User: The target is a PIN domain-containing protein: MIAASPPPRVVLDTNVCLDIFLFHDAQSAALHVAMREGRIQAVTRSDCRAEWLRVLHYPQVPIGAEARPGIEAAFDALVHCLPDEQATASPEVSLPRCADPDDQMFLELAQAAGARWLVSKDNELLKLAPRCARDGLFWIGLPQAWSPRHG
The starting design is a 69-residue minibinder: GRDIERRLERLLRRYGVPPDERSEFMEEYREDYRKGDRQEIKYLFYFKRYTFRQLGLEEAAEALDRLRR
Where do they meet?

Advisor: The binder's third helix spans an acidic target patch (E51, D100, D102, D103, D122) and a largely hydrophobic one (L18, F23, V55, Y58, V61, P62). All structures and outcomes here come from computational prediction, not from measurement. Each mutant is compared with the reference, the best design so far.

User: What happens with Y to N at position 46 and R to E at 53?

Advisor: The predicted effect is negative. Binder Y46 lies against target N15, L18 and F23 and hydrogen-bonds to D19, while binder R53 has no lasting partner. The mutant cannot be placed reliably, perhaps because asparagine covers too little hydrophobic surface.

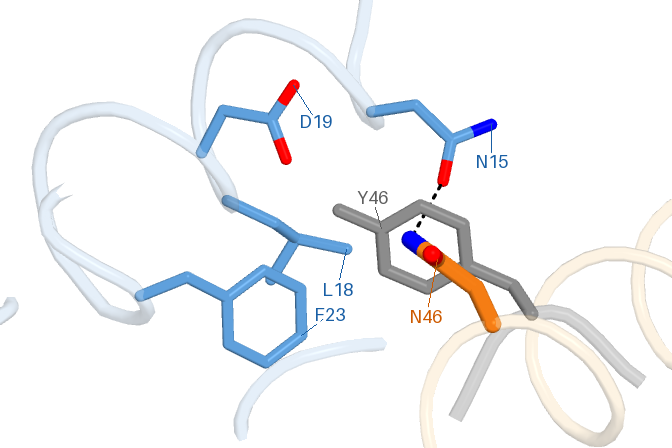
Y to N at position 46, with the old side chain gray, the new orange, and target N15, L18, D19 and F23 blue. Dashes in these pictures mark polar contacts in a single prediction; the description keeps to bonds found in a majority of the models.

User: And D to L at position 37, Q to R at 39 and Y to H at 50?

Advisor: This mutant is predicted to bind more tightly and becomes the reference. Binder Q39 hydrogen-bonds to target E51, whereas arginine forms salt bridges with E51, D100 and D103. Binder loop position 37 stays free, and H50 still meets target F23. Charge pairing is a plausible cause, though no swap is isolated.

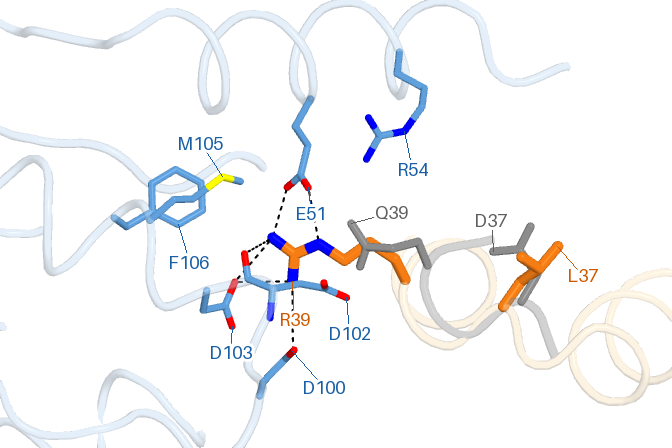
Q to R at position 39 and D to L at 37, with target E51, D100, D102 and D103.

User: What about E to Q at position 40 and R to Q at 69?

Advisor: The modelled interaction gets stronger, so both swaps stay. Binder Q40 keeps the contact with target Y58 and adds a hydrogen bond to Q60, as does binder D32. Position 69 remains unengaged. Shedding a negative charge may also suit this acidic site.

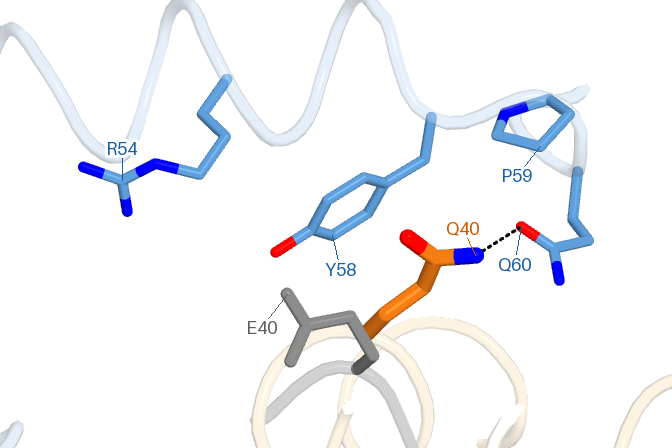
E to Q at position 40, with target Y58 and Q60.

User: E to A at position 28 and H to D at 50?

Advisor: The predicted effect is strongly negative. Position 28, in the second helix, still meets target Q60, but binder D50 only grazes target F23, and the hydrogen bonds to Q60 disappear. Aspartate is probably a poor partner for an aromatic ring.

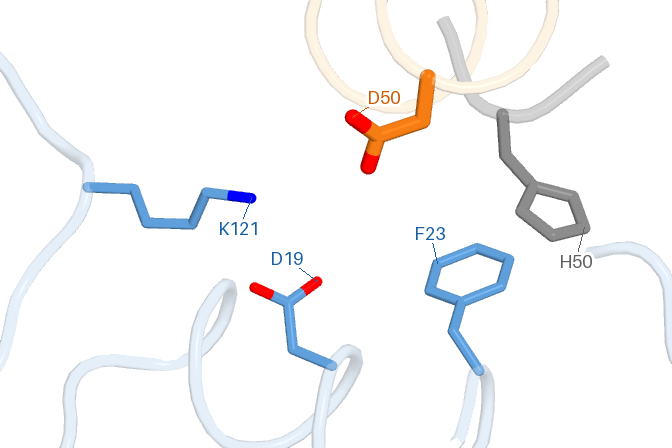
H to D at position 50, with target D19, F23 and K121.

User: R to K at position 39 and F to A at 47?

Advisor: This one is predicted to bind far more weakly. Lysine keeps the salt bridges to target E51 and D103 but misses D100. Binder F47 nestles among target L18, V55, Y58, Q60, V61 and P62, a pocket alanine hardly reaches. Either loss could matter.

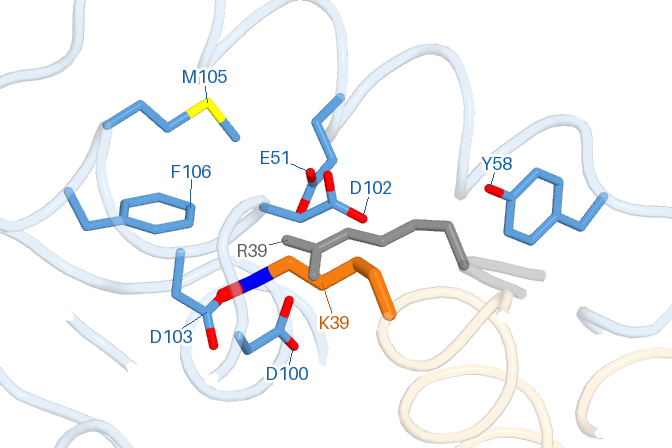
R to K at position 39, with target E51, D100 and D103.

User: How about R to M at position 49 and R to K at 53?

Advisor: The predicted effect is positive, and both swaps join the reference. Neither third-helix position holds onto the target before or after, so their own contacts do not explain it. Elsewhere, binder Q69 gains hydrogen bonds to the backbone of target K121 and N123.

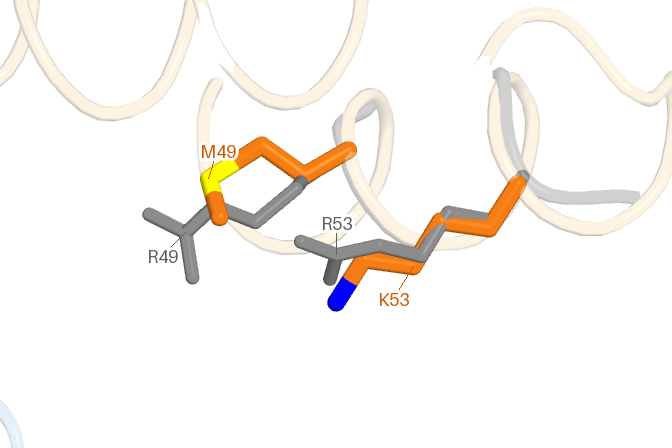
R to K at position 53 and R to M at 49, with no target residue near enough to draw.

User: Y to E at position 15, F to Y at 47 and E to R at 62?

Advisor: The modelled interaction gets weaker. Positions 15 and 62 lie off the interface. Binder Y47 gains target F23 and a hydrogen bond to the V55 backbone, but loses Y58. Burying a hydroxyl here may cost more than that bond repays.

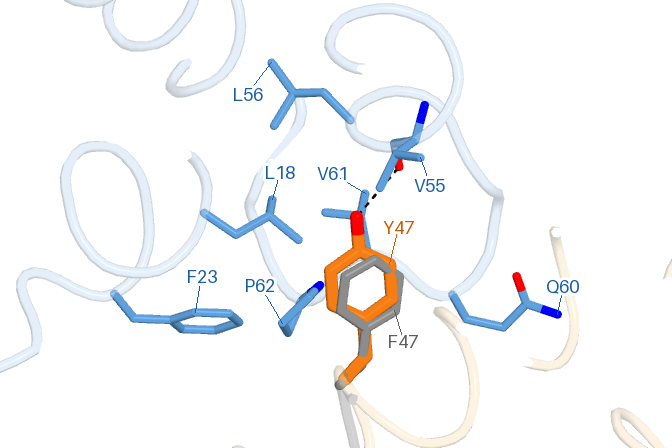
F to Y at position 47, with target L18, F23 and V55.

User: E to Q at position 28, F to Y at 47 and E to G at 58?

Advisor: The mutant is predicted to bind more weakly. Binder Y47 makes the same trade, Q28 loosens its contact with target Q60, and binder position 58 stays unengaged. Glycine might also destabilize the fourth helix.

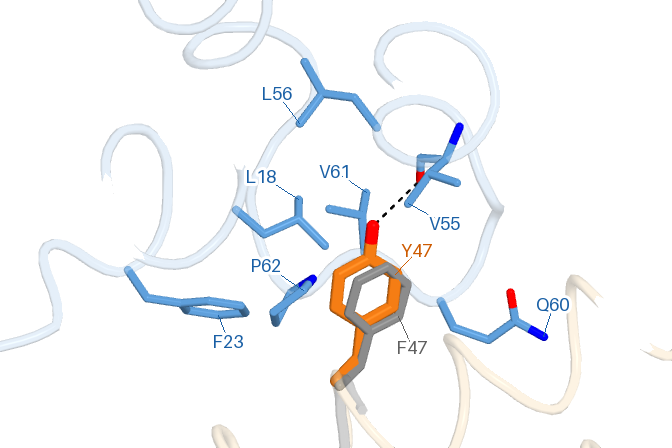
F to Y at position 47, with target V55, Q60 and V61.

User: What comes of R to K at position 39, K to Q at 42 and H to R at 50?

Advisor: The modelled interaction gets much weaker. Binder K39 misses target D100, and removing binder K42 breaks salt bridges with target D103 and D122. Binder R50 pairs with target D19 and D25 but sits near the positive K121. The new pairs apparently cannot replace the old.

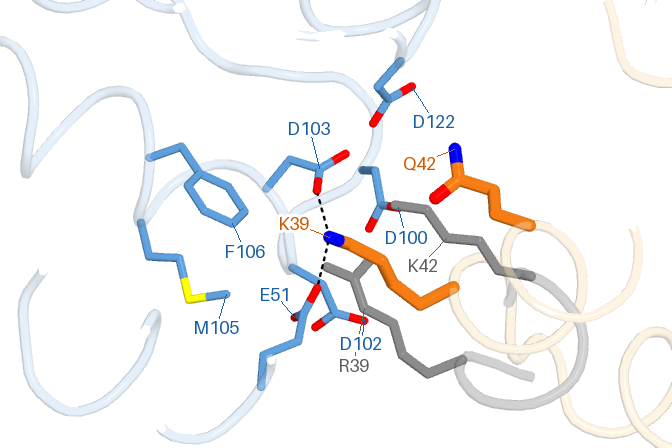
R to K at position 39 and K to Q at 42, with target E51, D100, D103 and D122.

User: E to K at position 28, Y to Q at 46 and H to R at 50?

Advisor: The predicted effect is large and negative. In the reference, these positions cover target Q60, N15, L18 and F23. No dependable binding arrangement emerges for the mutant, so its contacts are unknown.

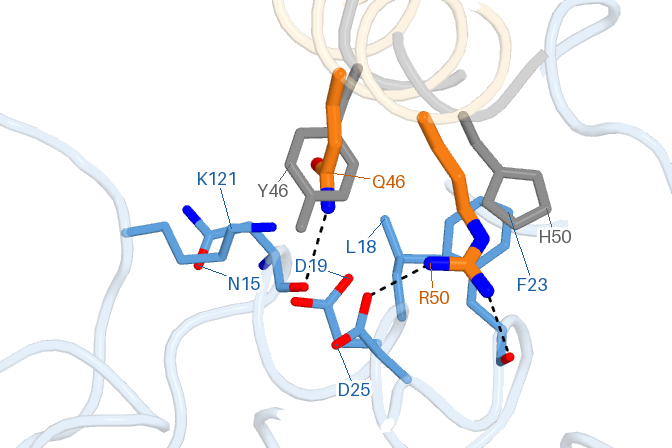
Y to Q at position 46 and H to R at 50, with target N15, L18, D19 and F23.

User: F to L at position 47, R to Y at 68 and Q to G at 69?

Advisor: It is predicted to bind more weakly. Leucine picks up target F23 but loses L18, V55 and P62, suggesting it underfills the pocket. At the binder's tail, Y68 has no lasting contact and G69 loses the hydrogen bond to target K121.

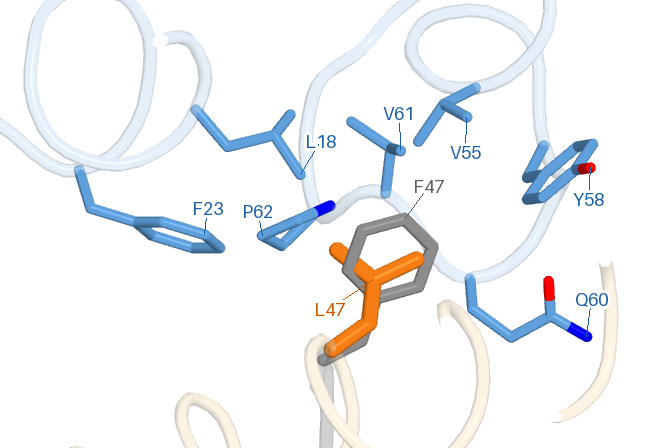
F to L at position 47, with target L18, V55, Y58 and P62.

User: And D to E at position 20 with F to Y at 47?

Advisor: The predicted effect is negative. Binder Y47 again bonds to the backbone of target V55 and loses Y58. The swap at 20 is conservative and off the interface, making tyrosine the likely cause.

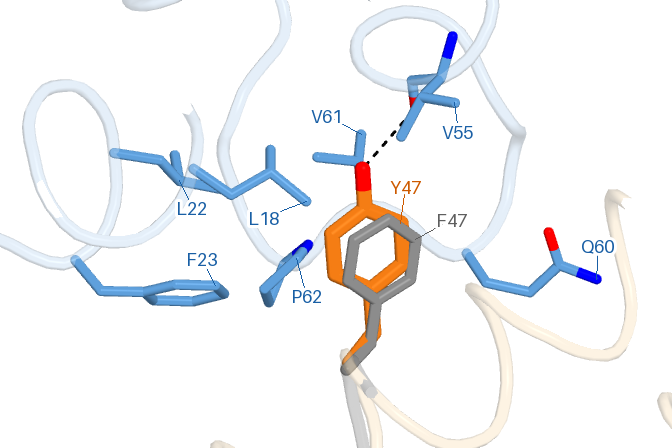
F to Y at position 47, with target L18, L22, F23 and V55.

User: I to M at position 4 and Y to I at 46?

Advisor: The modelled interaction gets stronger, making this the reference. Position 4, in the first helix, stays clear of the target. Binder I46 retains only target N15, giving up L18, F23 and hydrogen bonds to D19 and K121, so the contacts do not explain the gain. A compact hydrophobic side chain may simply fit better.

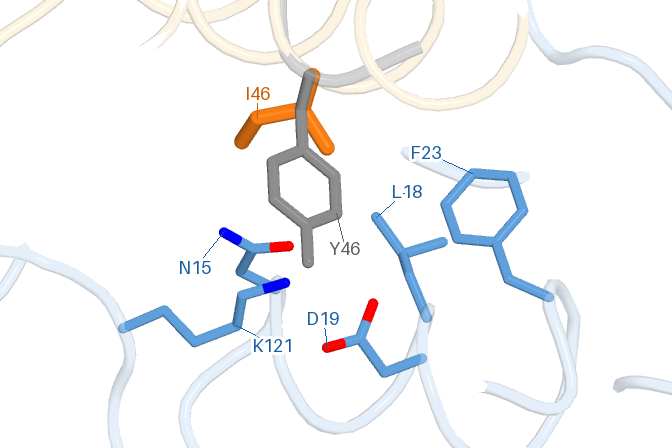
Y to I at position 46, with target N15, L18, D19, F23 and K121.

User: K to R at position 35, I to Y at 46 and F to Y at 47?

Advisor: This combination is predicted to bind more weakly. Position 35 remains unengaged. Binder Y46 recovers hydrogen bonds to target D19 and K121, while binder Y47 bonds to target V55 and loses Y58. Extra hydrogen bonds need not improve a design.

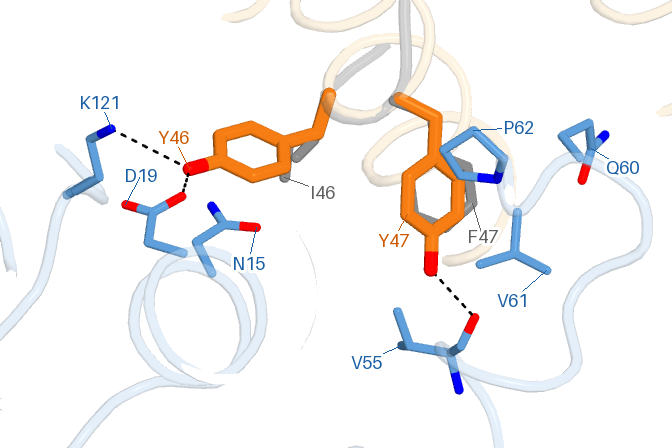
F to Y at position 47 and I to Y at 46, with target N15, D19, V55 and K121.

User: Q to M at position 40 and K to L at 53?

Advisor: The predicted effect is strongly negative. Binder Q40 rests on target Y58 and hydrogen-bonds to Q60, while binder K53 lies near the like-charged target K121. The mutant's placement is uncertain, but losing the glutamine amide may outweigh any relief from repulsion.

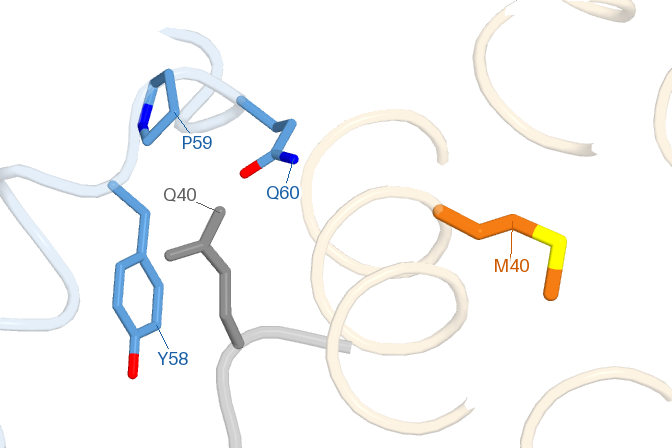
Q to M at position 40, overlaid on the reference pose, with target Y58, P59 and Q60.

User: Q to F at position 40 and F to Q at 47?

Advisor: The modelled interaction gets far weaker. The swaps remove a polar partner of target Q60 and the ring filling the hydrophobic pocket. Both plausibly mismatch their surroundings, though there is no trustworthy pose to confirm it.

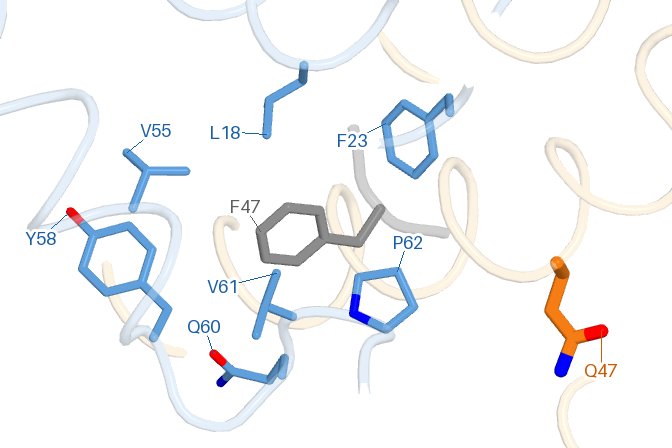
F to Q at position 47, overlaid on the reference pose, with target L18, V55, Y58 and V61.

User: Which design comes out best?

Advisor: The reference that gains M4 and I46: GRDMERRLERLLRRYGVPPDERSEFMEEYREDYRKGLRRQIKYLFIFKMHTFKQLGLEEAAEALDRLRQ
It also carries L37, R39, Q40, M49, H50, K53 and Q69. It is predicted to bind far more tightly than the start, with a confidently modelled interface.

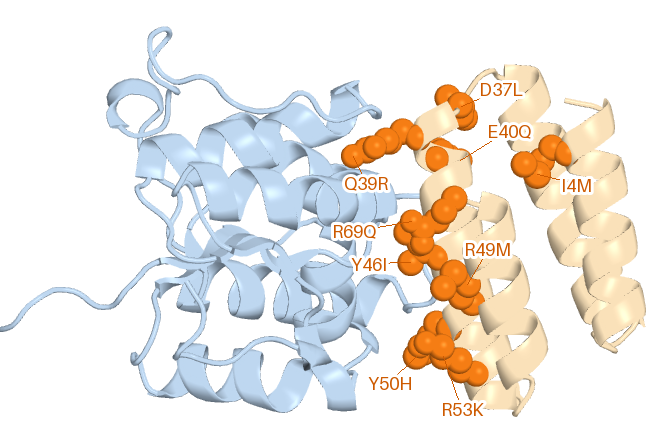
The final complex, with the target pale blue, the binder pale orange and side chains that differ from the start as orange spheres.

User: What does this target want from a binder?

Advisor: The predictions favor a helix that is positive toward the acidic patch and hydrophobic toward the pocket, though grouped swaps make individual roles inferences. Binder R39 and K42 pair with target E51, D100, D103 and D122. Binder Y43, never varied, and F47 cover target L18, V55 and Y58. Around that core, the predictions favor a neutral amide at 40 for target Q60, a compact hydrophobic residue at 46 beside target N15, and a ring such as histidine at 50 against target F23.

They disfavor shortening binder R39, neutralizing K42, hydrophobic residues at 40, amides at 46, aspartate or arginine at 50, and replacing F47 with something smaller or more polar, even tyrosine.